# Substitutions in a minibinder against a Sneathiella thioesterase

The target was a thioesterase from Sneathiella, and the sequence used may represent a single domain. Its binding site combined a β-strand available for backbone pairing with an adjoining helical surface.

Target sequence: MSGYMESYRGQVLMRECDLLGHMNIQYYGARISLAMCNMFHVIGLDPDDLKNGKRGLAVVHQDSRYVAELHAGDIIHMESAVVGSSERTVTIDHRLYNSVDDGLVFSSRMTSAYMDLESRKAIPLSDAIRHKVAELKIDGEDAA

Starting 74-residue minibinder: GTEIKGNRFTYTFTAAEVERVKEENRDDPDFGSFFLFNELFYRAQQYFGINEGPYSVRLTAADDGSFVVVIVLN

Predicted complex (target, then binder):
Amino acid sequence: MSGYMESYRGQVLMRECDLLGHMNIQYYGARISLAMCNMFHVIGLDPDDLKNGKRGLAVVHQDSRYVAELHAGDIIHMESAVVGSSERTVTIDHRLYNSVDDGLVFSSRMTSAYMDLESRKAIPLSDAIRHKVAELKIDGEDAA
Amino acid sequence: GTEIKGNRFTYTFTAAEVERVKEENRDDPDFGSFFLFNELFYRAQQYFGINEGPYSVRLTAADDGSFVVVIVLN
Repeated sequence: MSGYMESYRGQVLMRECDLLGHMNIQYYGARISLAMCNMFHVIGLDPDDLKNGKRGLAVVHQDSRYVAELHAGDIIHMESAVVGSSERTVTIDHRLYNSVDDGLVFSSRMTSAYMDLESRKAIPLSDAIRHKVAELKIDGEDAA
Repeated sequence: GTEIKGNRFTYTFTAAEVERVKEENRDDPDFGSFFLFNELFYRAQQYFGINEGPYSVRLTAADDGSFVVVIVLN
């Protein structure tokens, strides 16, 4: 889809699967975390602020669908898009695919608040983030 | 607290429960808000015995410090 970009690519490992060969749900989270880190960079979060723990994006809401199972050795990739924003938040849609057949496995729409981590308060998006989000944002068809 | 209405399963973690999980992981450099969301979802999933999909889940960190997990089986 237009506006989606690859935010992660990898492989399902044997140690991530149960005895039936299905990837445990907790490892889906690891893939989202990696994709989120990529997207934080893409939307202009200052890397020095991330390293120093002064600024961050904290998840405040998540809507997810678990559609299909993954098995050891599956090649997978995540595509992510900016689908919304507010004064203090950014909403990013993540879609995880089996890379062999492009089948959707999992999707997650995540709203994150821009945080001053010293005060632990949500603050307005920086100008840099606001401009990047405006450039990247696509229409969120399931937003309503 | 917990609630089951048909195919909808709700687990609400109190603010104290949420803070305990954060404190237990205070020194973990990889622990962030998403890790917290994933951990609390996992605990709710295990409580209800929901191990296979398809399902939808909504996770919300409430203003009062509580955390709400809603799982809907499809």

All structures and binding outcomes were computed from modelled complexes rather than measured. Each mutant was made from, and compared with, the best design so far, called the incumbent. Target residues are identified as such, and all others belong to the binder.

## Y55K and L59E

The pair Y55K and L59E, both in strand 3, ranked far higher than the starting design and became the incumbent. Both positions kept their backbone hydrogen bonds to the target strand but gave up packing, position 55 with target I25 and Y66 and position 59 with target Q62. P54 took over the former contacts, S56 met target R65, and E59 added a backbone hydrogen bond to target H61. The strand may have settled more favorably, though neither substitution was tested alone.

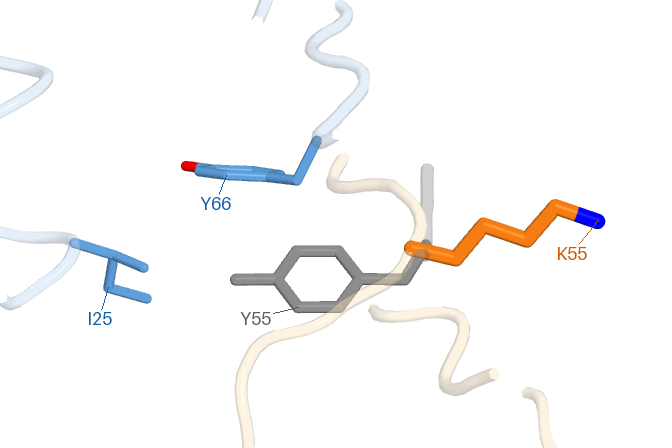
Y55K beside target I25 and Y66, with the old side chain gray, the new one orange and target residues blue. The close-ups each come from a single predicted structure, whose polar contacts are dashed; the text goes by what most predictions agree on, which may be fewer bonds.

## F41W and T60L

Combining F41W in helix 2 with T60L in strand 3 was predicted to weaken binding. The tryptophan retained target I25 and also reached target Y66. Leucine, lacking threonine's hydroxyl, replaced a hydrogen bond to target H61 with packing, and E59 lost its backbone bond to that histidine. These polar losses may have outweighed the added contact.

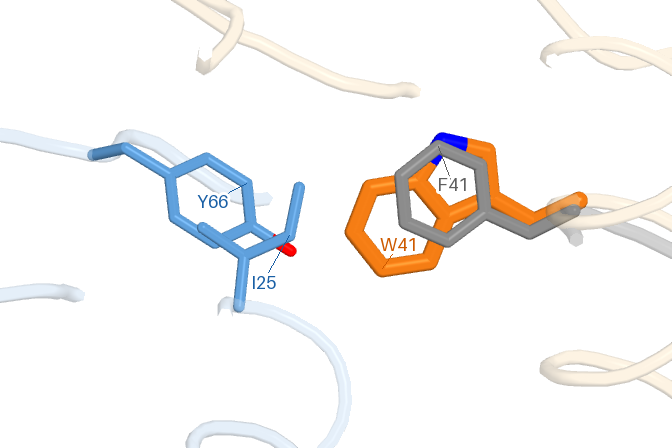
F41W with target I25 and Y66.

## S56N and A61D

The strand 3 mutant carrying S56N and A61D came out far behind in the prediction. N56 no longer rested against target R65, and D61 lost alanine's backbone hydrogen bond and packing with target V60. The bond from E59 to target H61 also disappeared. A carboxylate beside a nonpolar valine plausibly loosened this end of the strand pairing.

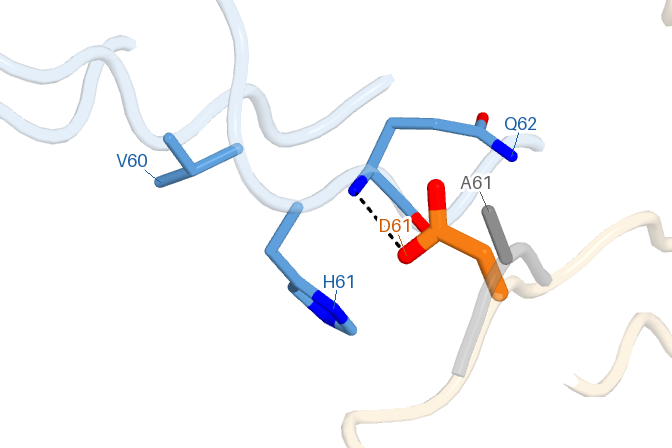
A61D near target V60, H61 and Q62, with the old binder laid onto the new pose.

## F37A and P54E

Together, F37A in helix 2 and P54E in the loop before strand 3 were computed to be strongly unfavorable. F37 had covered target V59 through Q62, whereas alanine only grazed target Q62. E54 lay against target V67, leaving the proline's partners, target I25 and Y66. Giving up both nonpolar patches at once probably contributed to the decline.

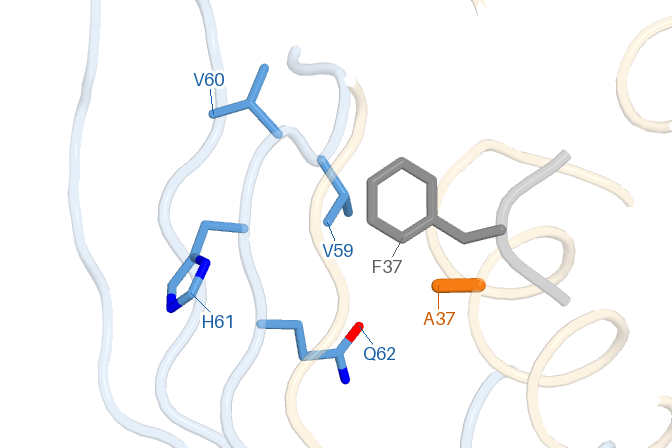
F37A with target V59, V60, H61 and Q62.

## F41Y and E59D

With F41Y and E59D, the design underperformed in silico. Y41 still lay against target I25, and D59 preserved the backbone hydrogen bonds to target H61 and Q62. The unchanged contacts did not explain the result.

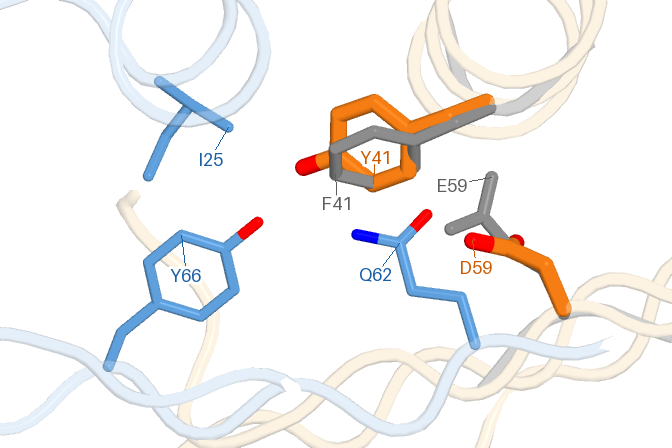
E59D and F41Y with target I25, Q62 and Y66.

## F35E and E59L

F35E in helix 2, paired with the reversion E59L, was predicted to strengthen binding, and both were carried forward. F35 had made no stable contact, while E35 lightly touched target S33. L59 regained packing against target Q62 and kept their backbone pairing, but lost the bond to target H61. Since both leucine and glutamate at position 59 had now appeared in improved mutants, the accompanying substitutions may have mattered more.

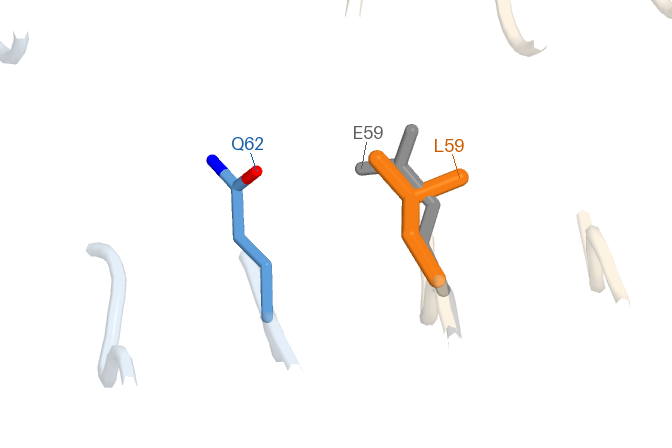
E59L with target Q62.

## E19W and P54F

Introducing E19W and P54F left the ranking essentially unchanged, so the incumbent stayed. Position 19, in helix 1, had no persistent target contact in either form. F54 occupied the same patch as proline, on target I25 and Y66, suggesting that a larger ring offered little extra there.

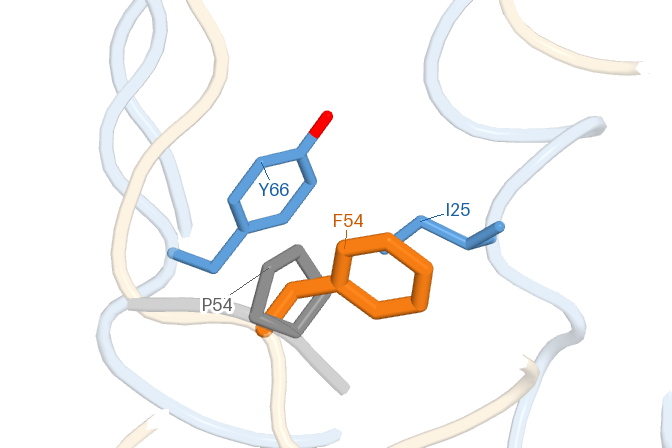
P54F with target I25 and Y66.

## F37A and K55M

The F37A and K55M mutant came out about level in the prediction and was not retained. Of the phenylalanine's partners, A37 kept only target V59, while M55 added packing on target I25 and Y66. F34 shifted from target G29, I32 and S33 toward target M36 and F40. These new nonpolar contacts may have offset the missing ring.

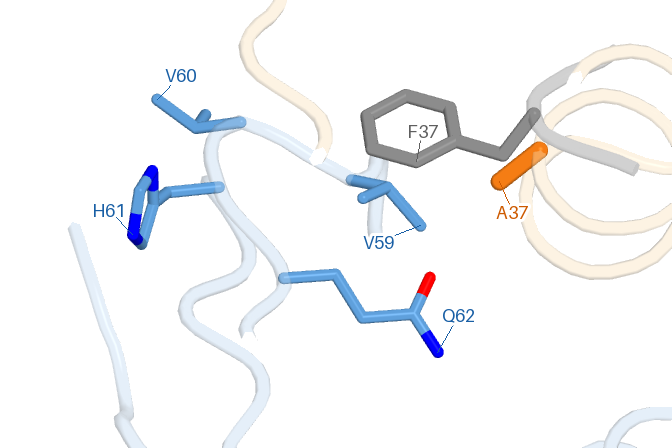
F37A beside target V59, V60, H61 and Q62.

## E39A and N51D

E39A in helix 2 and N51D in the loop together ranked lower than the incumbent. Neither position contacted the target steadily, before or after, so the effect was presumably indirect. P54 lost its hold on target I25 and Y66, A61 stopped packing against target V60, and E52 approached the similarly charged target D18.

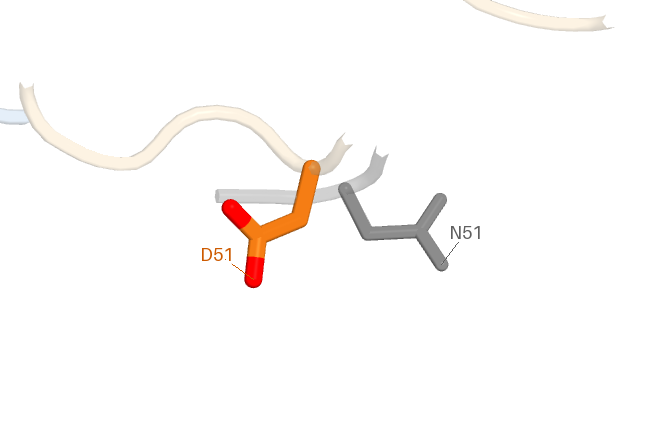
N51D with the old binder laid onto the new pose and no target residue close enough to draw.

## E35D and T60I

The combination of E35D and T60I was predicted to weaken binding greatly. D35, like glutamate, only brushed target S33, while I60 exchanged the hydrogen bond to target H61 for packing. Elsewhere, P54 left target I25 and Y66, V57 also left that tyrosine, and E52 neared the acidic target D18 and E69. The missing bond, lost packing and charge repulsion could all have contributed.

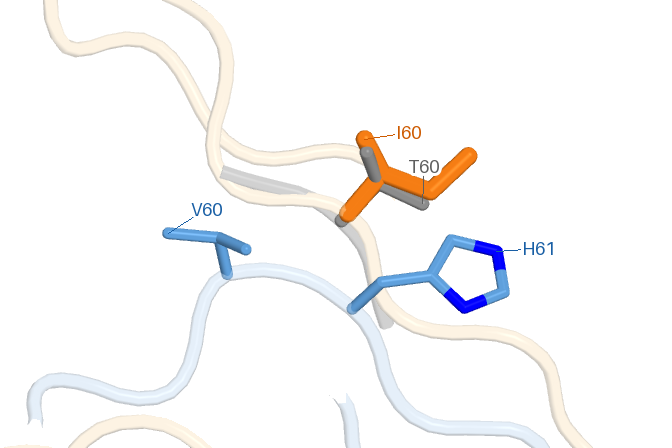
T60I with target V60 and H61.

## G53V and P54L

The adjacent loop substitutions G53V and P54L were computed to be neutral and were not kept. Position 53 traded a marginal contact with target I25 for an equally marginal one with target E69. L54 preserved the packing on target I25 and Y66, consistent with that patch accepting several nonpolar side chains.

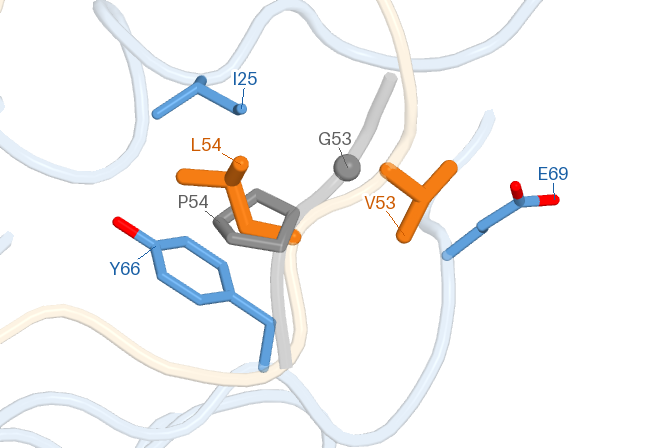
P54L and G53V with target I25, Y66 and E69.

## G53L

On its own, G53L outperformed the incumbent in silico and replaced it. Where glycine had scarcely reached target I25, leucine nestled against target Y28, Y66, A68 and E69. Helix 2 also gained contacts: F34 with target A30, Y42 with target Q26, and a hydrogen bond from E35 to target S33. Leucine apparently had the reach to cover a partly aromatic surface that the shorter valine had missed.

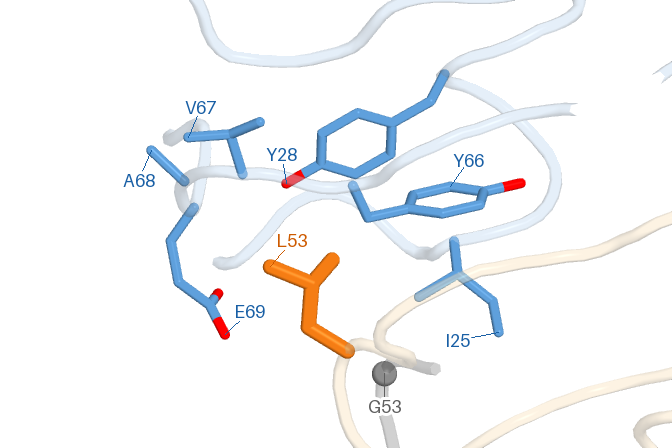
G53L with target I25, Y28, Y66, V67, A68 and E69.

## P54E and A61L

No appreciable change in binding was predicted for P54E with A61L, and the incumbent stood. E54 only skimmed target Y66 and V67, but F41 and K55 gained contact with that tyrosine, perhaps compensating for the proline. L61 lost packing against target V60 yet, unlike the earlier aspartate, maintained the backbone hydrogen bond.

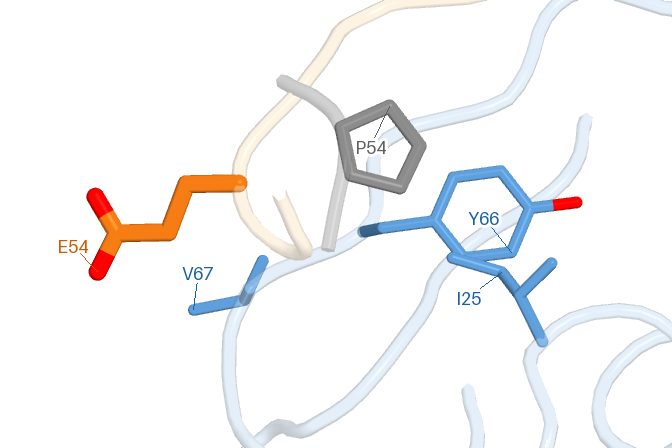
P54E with target I25, Y66 and V67.

## Y42R and E52Y

A mutant bearing Y42R in helix 2 and E52Y in the loop ranked alongside the incumbent and was set aside. Arginine lay against target Q26 as tyrosine had, and position 52 remained at the fringe of target I25. Both positions appeared tolerant of altered charge.

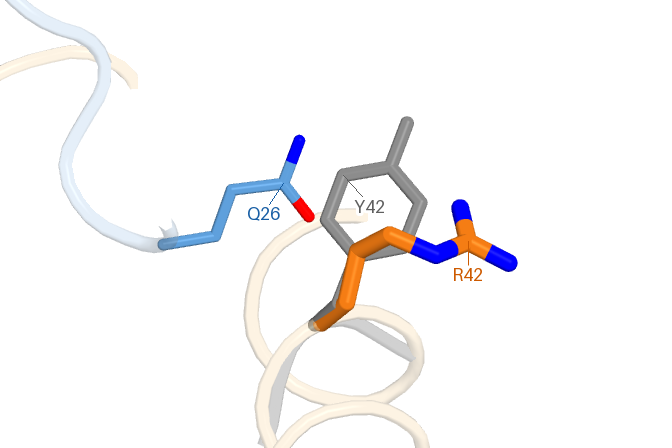
Y42R with target Q26.

## E35Q and T60N

E35Q with T60N roughly matched the incumbent in silico without displacing it. Q35 lost the hydrogen bond to target S33, whereas N60 preserved the one to target H61. The asparagine amide seemed able to stand in for threonine's hydroxyl, a role unavailable to leucine or isoleucine.

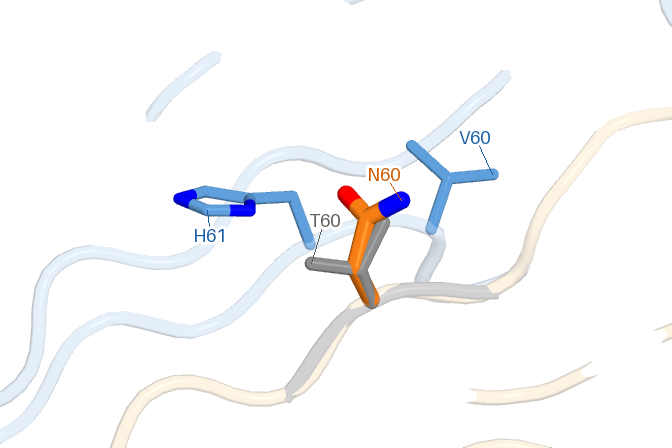
T60N with target V60 and H61.

## Q45I

The single substitution Q45I, in helix 2, was computed to make little difference and was not adopted. Either side chain rested on target I25, while F34 moved from target G29, A30 and I32 toward target M36. Greater hydrophobicity at position 45 brought no evident net benefit.

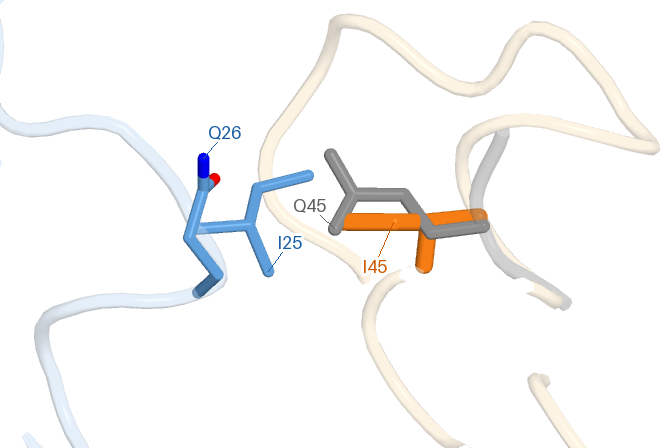
Q45I with target I25 and Q26.

## F37A and F41Q

F37A and F41Q, a turn apart in helix 2, came out ahead in the prediction and were carried forward. A37 retained only target V59, and Q41 exchanged packing on target I25 for a hydrogen bond to target Q62. F34 shifted toward target M36 and F40, while N38 met target G29. Removing the ring at position 37 may have opened target Q62 to the glutamine, although F41Q was never tested separately.

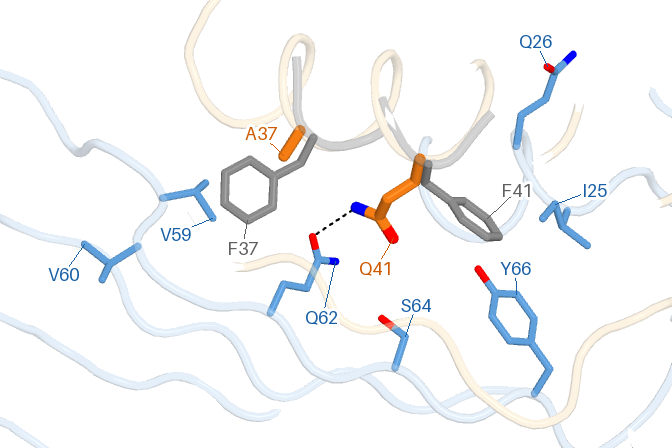
F37A and F41Q with target I25, Q26, V59, V60, Q62, S64 and Y66.

## A37M and T60L

Pairing A37M with T60L was computed to be unfavorable. Methionine reached no partner beyond target V59, and leucine again forfeited the hydrogen bond to target H61. L59 also lost its backbone bond to that histidine, and Q41 switched its hydrogen bond from target Q62 to target Y66. Disruption of these polar contacts was a plausible cause.

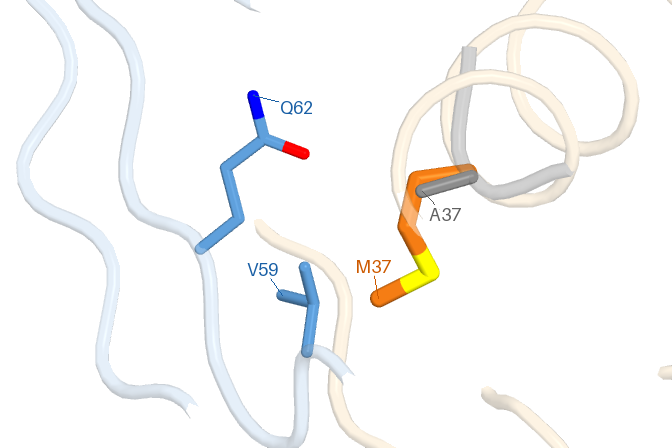
A37M with target V59 and Q62.

## The resulting design

The best design overall was the incumbent established by F37A and F41Q. It carried F35E, F37A, F41Q, G53L and Y55K, ranked far higher than the start, and had a confidently predicted interface.

Final sequence: GTEIKGNRFTYTFTAAEVERVKEENRDDPDFGSFELANELQYRAQQYFGINELPKSVRLTAADDGSFVVVIVLN

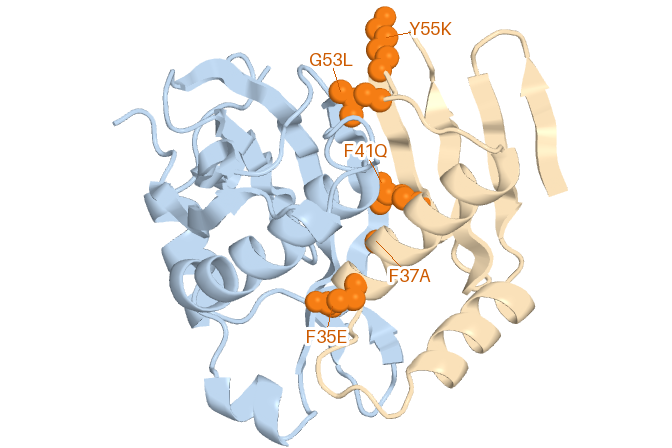
The final complex, with the target pale blue, the binder pale orange and side chains that differ from the start as orange spheres.

## What the predictions favored

The predictions favored a binder strand paired with the target's, with the backbones of positions 55, 57, 59 and 61 bonded to target Y66, S64, Q62 and V60, respectively. Position 60 appeared to need a hydrogen-bonding side chain, threonine or asparagine, for target H61. In the preceding loop, leucine at position 53, against target Y28 and Y66, was the only improvement isolated by a single substitution. Proline, leucine or phenylalanine at position 54 could each cover target I25 and Y66.

In helix 2, the favored arrangement placed F34 among the nonpolar target M36, F40, L57, V59 and M110, with hydrogen bonds from binder S33, E35, N38 and Q41. Alanine at position 37 was favorable alongside glutamine at position 41, but neutral or strongly unfavorable in other pairings.

The changes to avoid, all inferred from double mutants, were aliphatic side chains at position 60, aspartate at position 61, simultaneous loss of nonpolar packing at positions 37 and 54, and substitutions that brought the binder's acidic loop near target D18 or E69.